The target is an IS110 family transposase from Hyphomicrobiales: MTTGDRPELKPVNVGAAAIDIGSKMHMAAVNPACTDIPVRTFGTFTEDLHHLTDWFKACGVTSVAMESTGVYWIPVYEILEQRGFEVILVNARYAKNVPGRKSDVSDAAWLRQLHSYGLLRGSF

The starting binder is a nanobody, numbered sequentially along its chain: DVQLVESGGGSVQAGGSLRLSCAASGKTDSILMVGWFRQAPGKEREGVAAGFTALPKTYYADSVKGRFTVSLDNAENTVYLQMNSLKPEDTALYYCAAGEGLRSTPLRPRYYDYWGQGTQVTVSS

Backbone model:
Amino acid sequence: MTTGDRPELKPVNVGAAAIDIGSKMHMAAVNPACTDIPVRTFGTFTEDLHHLTDWFKACGVTSVAMESTGVYWIPVYEILEQRGFEVILVNARYAKNVPGRKSDVSDAAWLRQLHSYGLLRGSF
Amino acid sequence: DVQLVESGGGSVQAGGSLRLSCAASGKTDSILMVGWFRQAPGKEREGVAAGFTALPKTYYADSVKGRFTVSLDNAENTVYLQMNSLKPEDTALYYCAAGEGLRSTPLRPRYYDYWGQGTQVTVSS
């Protein structure tokens, strides 16, 4: 079934979200159908991470893909898992190599899009 | 690339113990997730235990909880599986696996990038 396998037909994971992990801030993306502002920046302190996860819950997020270098992802992973989200930390090289990315899409929005279509490692 | 070599398999009577080792070599600094899997003849490969290199979290299949312990020695690039109170149903070929990403549900074979050749564990009644 070739047409049923094409990612752009419909998302397989409507509750997909993504976070581009940074040392000073995180950029997070949710399903654009959930909110008029589907990409937001959050601080890195614990209170900021609670605001981020509250936002994810309000948007119906169930599964979060993260991309990071270094160790800044660890506090985010722990809070997300504690709050009941499925968490995926992707291989940094994988999302970069997936074709079809538009040049004006943020890294977080692109990662969420890949996640929503089941295009992250282990889905192909 | 990463190479994984398992050792420590063998035959043991039910109730006994074995300790499996998995030595990793190559570009191991990219590894975030390690796991043990097993496959009995005629069955699908299943997850047994897993852990992360960056934080002390471990995950176990329900069938082995309380009996098996996974541990990591990052300085020696070695992963261990301590298997206690072994049962005949634990008989299988045991594989070590490593991944460059990680997941909060790490007992799925498809999430792993590198695999060892396996070491046989046989538990007789």

All structures and effects described here are computed, not measured by experiment.

Is Phe52Ile + Ser104Gly predicted to gain affinity?

No, predicted affinity falls sharply. In the starting binder, Phe52 in CDR2 rests against target Tyr77, while Ser104 in CDR3 packs on target Tyr77 and Val87 and hydrogen-bonds to the Val87 backbone. The variant has no reliable pose. Losing the aromatic ring or loosening the loop with glycine could each be responsible.

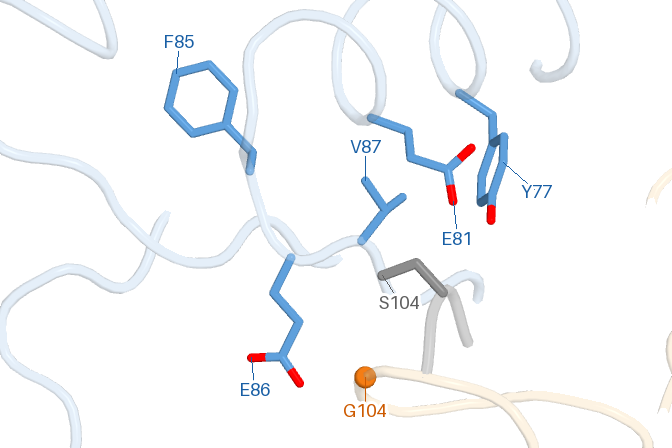
Ser104Gly on the earlier pose near target Tyr77 and Val87, with the old side chain gray, the new one orange and target residues blue. Here and below, any dashes link polar atoms that lie close in one sampled model; the discussion ignores those that don't recur across predictions.

How does Lys57Tyr + Arg103Gly affect predicted recognition of the target?

It suffers badly. Lys57 in CDR2 forms a salt bridge with target Glu81, and Arg103 in CDR3 lies against target Ile88 and hydrogen-bonds to the backbone of target Arg121. Both positive charges go, and the binder cannot be placed with confidence.

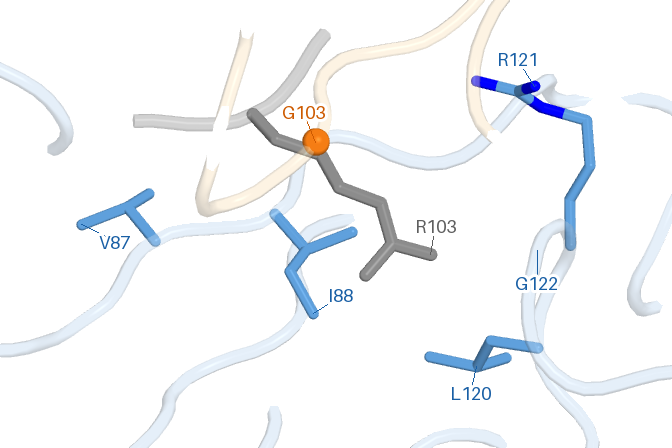
Arg103Gly on the earlier pose, near target Ile88 and Arg121.

What binding outcome is expected for Leu32Trp + Tyr112Trp relative to the running best?

Binding is likely much impaired. Leu32 in CDR1 packs against target Leu89, whereas Tyr112 in CDR3 has no lasting target contact. No dependable pose emerges. Tryptophan may crowd the Leu89 contact, though the swap at 112 could also disturb the loop.

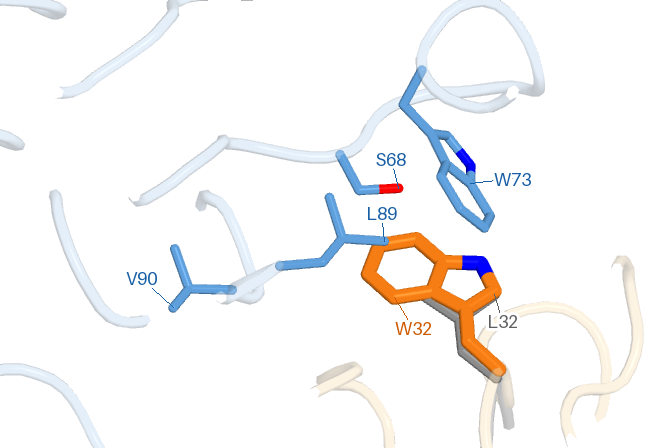
Leu32Trp near target Trp73 and Leu89.

Would Leu102Asn + Tyr111Phe be predicted to bind more weakly than the running best, or more strongly?

Far more weakly, with no convincing pose. In CDR3, Leu102 packs on target Trp73 and Leu89 and pairs backbones with Leu89, while Tyr111 touches target Gly122. Polar asparagine seems poorly suited to that hydrophobic patch, but the lost tyrosine hydroxyl may also matter.

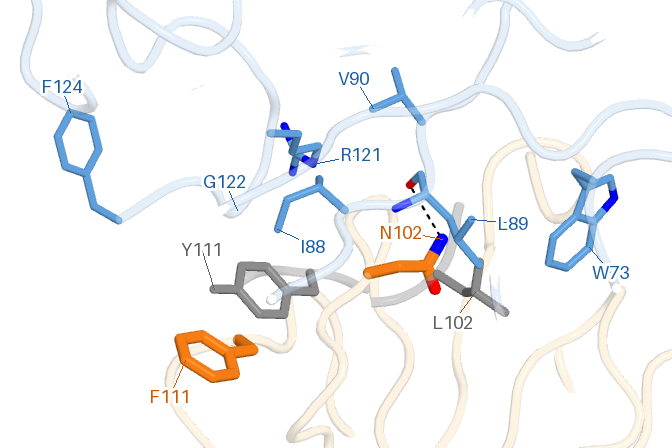
Leu102Asn + Tyr111Phe near target Trp73, Leu89 and Gly122.

Is predicted binding lower or higher after Leu55Ala + Arg103Ser?

Much lower. Leu55 in CDR2 covers target Trp73, Ile74, Tyr77 and Glu78 along a helix, and Arg103 covers target Ile88. The pose becomes uncertain, perhaps because the shorter side chains bury too little surface.

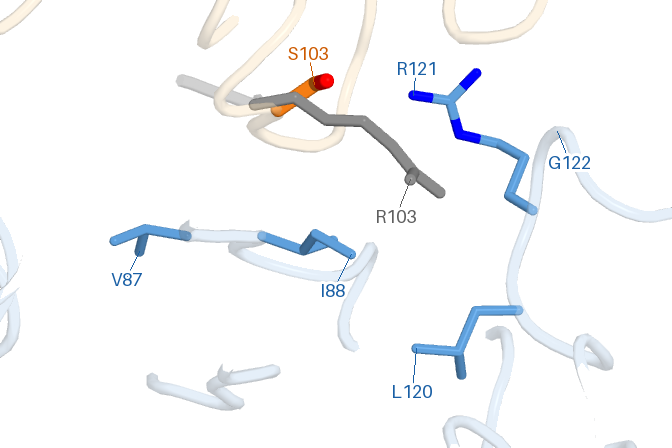
Arg103Ser on the earlier pose, near target Ile88 and Arg121.

Is Arg103Trp predicted to be a gain-of-affinity swap?

No, it greatly reduces predicted affinity, leaving no trustworthy pose. Tryptophan offers a broad surface for target Ile88, but lacks arginine's charge and flexible reach toward the backbone of target Arg121. In this version of CDR3, the trade apparently does not pay.

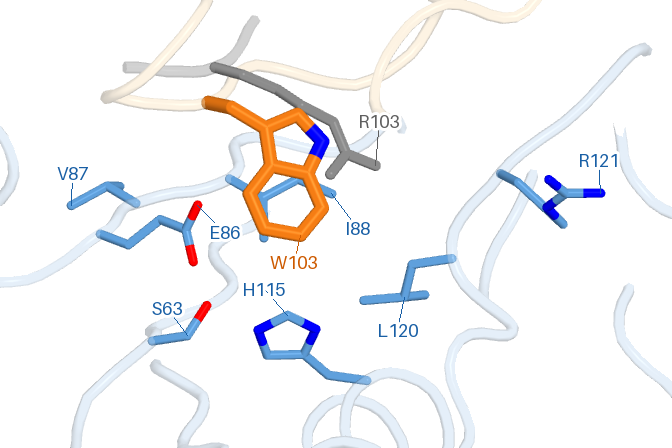
Arg103Trp near target Glu86, Ile88 and Arg121.

What does Thr105Asn + Tyr112Phe do to predicted recognition?

Recognition suffers severely, and the binder finds no settled pose. In CDR3, Thr105 only grazes target Glu86 and Tyr112 has no steady partner on the target, so the contacts do not explain the loss.

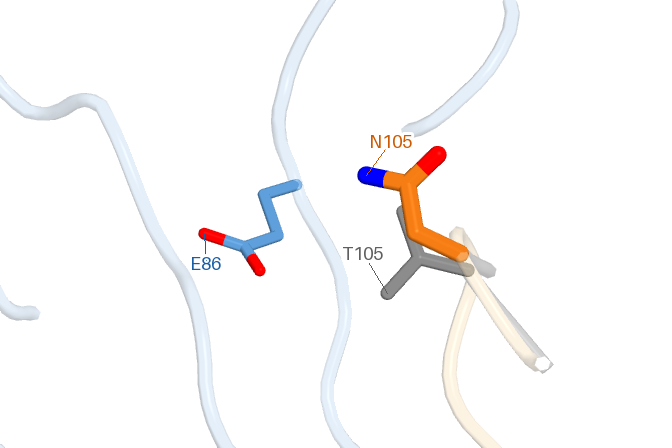
Thr105Asn beside target Glu86.

How is Arg110Lys expected to compare with the running best?

Binding is likely impaired. Arg110 in CDR3 packs on target Gly122 and hydrogen-bonds to its backbone. Lysine loses these contacts and puts its positive charge near target Arg121, which probably repels it. Binder Arg103 also loses its backbone hydrogen bond to that arginine. The starting design remains the running best.

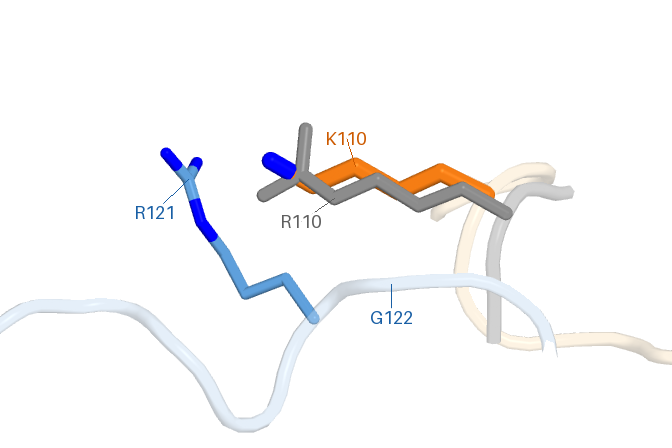
Arg110Lys near target Arg121 and Gly122.

Would Gly101Leu make predicted binding weaker or stronger?

Stronger, and this variant becomes the running best. Gly101 in CDR3 hardly reaches target Leu89, whereas leucine packs against target Val90, Arg121 and Gly122. Filling this space appears to outweigh the contacts lost by binder Leu32, Ala54 and Glu100 with target Leu89, Trp73 and Asn91, respectively.

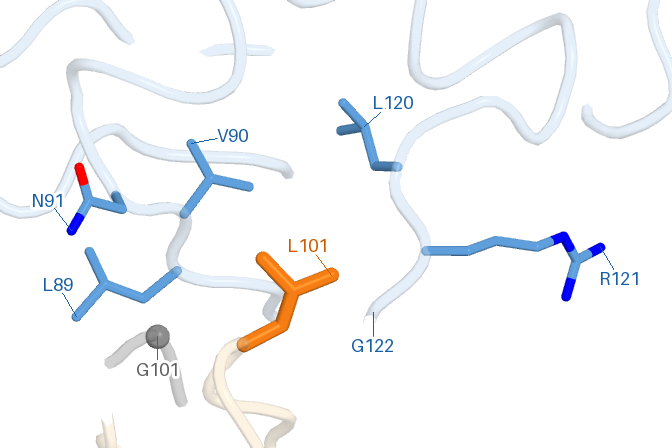
Gly101Leu near target Val90, Arg121 and Gly122.

Is predicted binding lower or higher after Arg103Trp + Thr105Arg?

Higher, so both swaps join Leu101 in the running best. Arg103, by now hydrogen-bonded to the backbone of target Leu120, gives way to a tryptophan that still packs on target Ile88 and also touches and hydrogen-bonds to target Glu86. Arg105 turns threonine's glancing contact with that glutamate into a salt bridge, and binder Tyr111 comes to rest on Ile88.

Arg103Trp alone fared poorly in the starting design, so its effect seems to depend on Leu101, Arg105 or both.

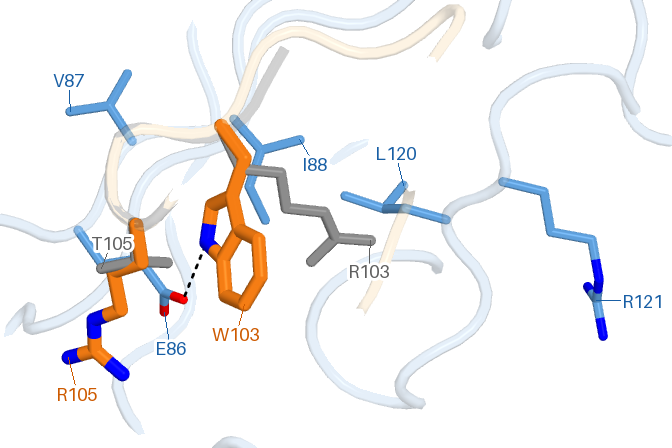
Arg103Trp + Thr105Arg near target Glu86 and Ile88.

Does Ser104Leu + Arg105Gly bring a predicted gain in affinity?

No, it brings a large loss and no credible pose. Glycine removes the salt bridge to target Glu86. Leucine puts bulk, with no hydroxyl, where serine fits against target Tyr77 and hydrogen-bonds to the backbone of target Val87. Either swap could account for the result.

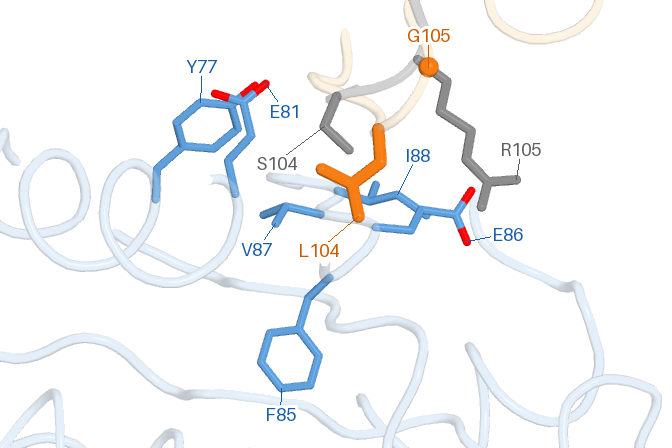
Ser104Leu + Arg105Gly on the earlier pose, near target Tyr77, Glu86 and Val87.

How does Leu55Val affect predicted recognition?

It looks essentially the same, and Leu55 stays. In the running best, leucine packs on target Trp73 and Tyr77, while valine packs on Trp73 and Ile74. One hydrophobic contact seems to substitute for another.

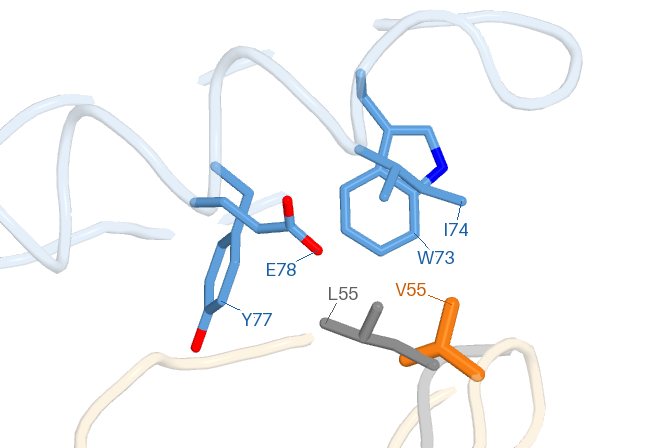
Leu55Val near target Trp73, Ile74 and Tyr77.

What outcome is expected for Leu101Asn + Asp113Glu relative to the running best?

Binding is likely impaired. Leu101 nestles among target Ile88, Val90, Arg121 and Gly122, and asparagine exchanges that packing for hydrogen bonds to the backbones of target Asn91 and Leu120. CDR3 position 113 only brushes the target with either acid.

Binder Trp103 loses its hydrogen bond to target Glu86, while binder Tyr111 gains one there but leaves Ile88. Lost packing is a plausible cause, though the swaps are not separated.

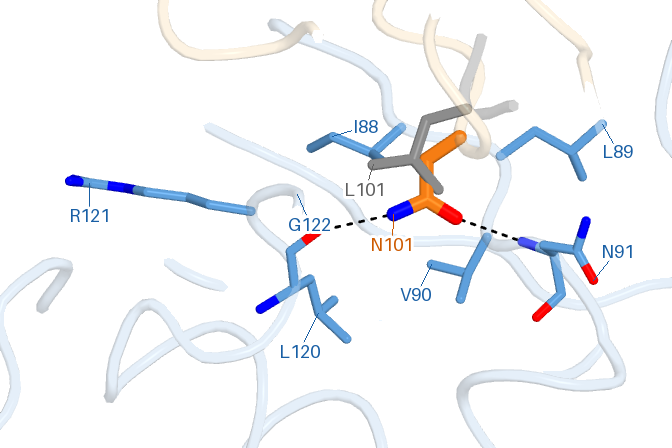
Leu101Asn near target Val90, Asn91 and Leu120.

Would Leu101Gln be predicted to bind more weakly than the running best, or more strongly?

Much more weakly. Glutamine touches target Val90 and Tyr94 and hydrogen-bonds to the backbone of target Leu120, but gives up leucine's packing on target Ile88, Arg121 and Gly122. Binder Trp103 and Tyr111 also come away from target Glu86 and Ile88, respectively. This single swap suggests that hydrophobic packing at 101 supports neighboring CDR3 contacts too.

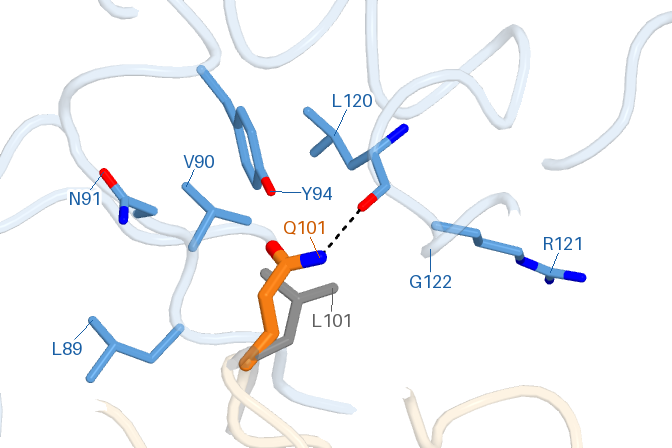
Leu101Gln near target Val90, Tyr94 and Leu120.

Is predicted binding lower or higher after Phe52Leu?

Lower. Leucine still packs on target Tyr77, and binder Ala54 regains contact with target Trp73, so no lost contact explains the drop. A flat aromatic ring may simply fit the tyrosine better.

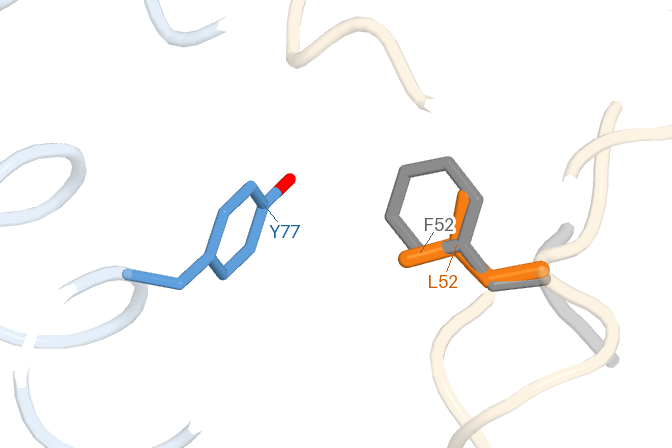
Phe52Leu beside target Tyr77.

Is Leu55Tyr + Glu100Leu predicted to gain affinity?

Yes, predicted affinity improves, and both swaps enter the running best. Where Leu55 packs on target Trp73 and Tyr77, tyrosine spans Trp73, Ile74 and Glu78 and hydrogen-bonds to Glu78. Its ring and hydroxyl seem suited to this partly hydrophobic, partly acidic surface. Binder Lys57 also gains a salt bridge to Glu78.

In CDR3, Glu100 only skims target Gly122 and Ser123, whereas Leu100 packs on Gly122 and makes a backbone hydrogen bond with target Asn91. Neither swap can take sole credit.

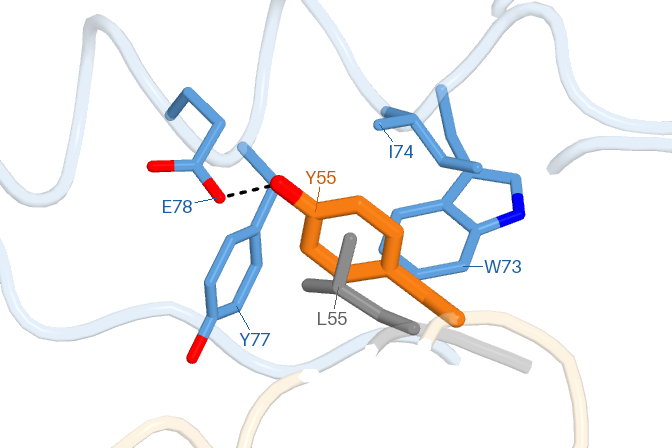
Leu55Tyr near target Trp73, Ile74 and Glu78.

What does Leu32Tyr + Tyr59Arg do to predicted recognition?

Recognition suffers. Tyr32 packs on target Leu89, as Leu32 does in the running best. In CDR2, Arg59 replaces tyrosine's hydrogen bonds to target Tyr77 and Glu81 with a salt bridge to Glu81.

Binder Tyr55 gains contact with Tyr77, but binder Phe52, Lys57 and Leu101 lose their contacts with target Tyr77, Glu78 and Leu120, respectively. The new salt bridge apparently does not make up for these losses.

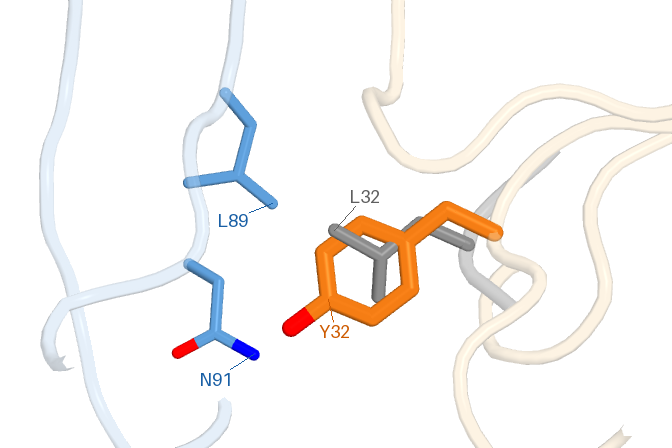
Leu32Tyr near target Leu89 and Asn91.

The best design overall carries Leu55Tyr + Glu100Leu + Gly101Leu + Arg103Trp + Thr105Arg. It has a confidently modelled interface and is predicted to bind far better than the starting design.

Its sequence is: DVQLVESGGGSVQAGGSLRLSCAASGKTDSILMVGWFRQAPGKEREGVAAGFTAYPKTYYADSVKGRFTVSLDNAENTVYLQMNSLKPEDTALYYCAAGLLLWSRPLRPRYYDYWGQGTQVTVSS

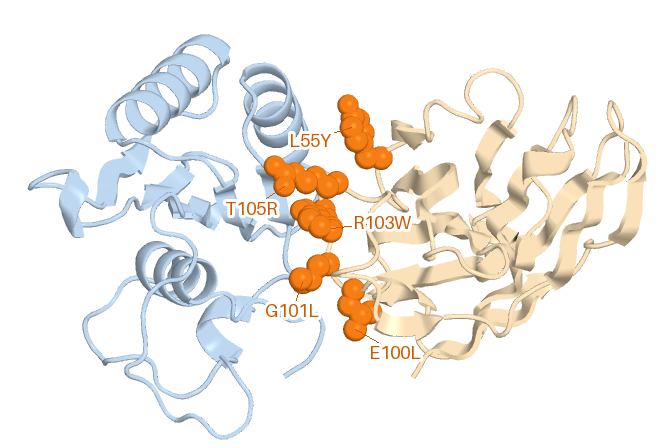
The whole final complex, with the target pale blue, the binder pale orange and side chains that differ from the start as orange spheres.

The predictions favor a binder whose CDR3 runs along the target's strand from Glu86 to Leu89, with binder Leu102 and Ser104 pairing backbones with target Leu89 and Val87. The clearest preference is for a hydrophobic side chain at binder position 101, where leucine fills the space among target Ile88, Val90 and Leu120 to Gly122. In that setting, binder Trp103 and Arg105 together suit target Glu86, while binder Tyr111 covers target Ile88 and Leu100 covers target Gly122.

Along the target's helix, the predictions favor aromatic and hydrogen-bonding side chains from CDR2: Phe52 against target Tyr77, Tyr55 across target Trp73, Ile74 and Glu78, and Tyr59 bonded to target Tyr77 and Glu81. Binder Lys57 supplies a positive charge for both glutamates.

They disfavor polar amides at binder position 101, leucine at 52 and lysine at 110, close to target Arg121. Replacing binder Leu32, Lys57, Tyr59, Leu102, Ser104 or Tyr112 also looks risky, although those positions change only in paired swaps.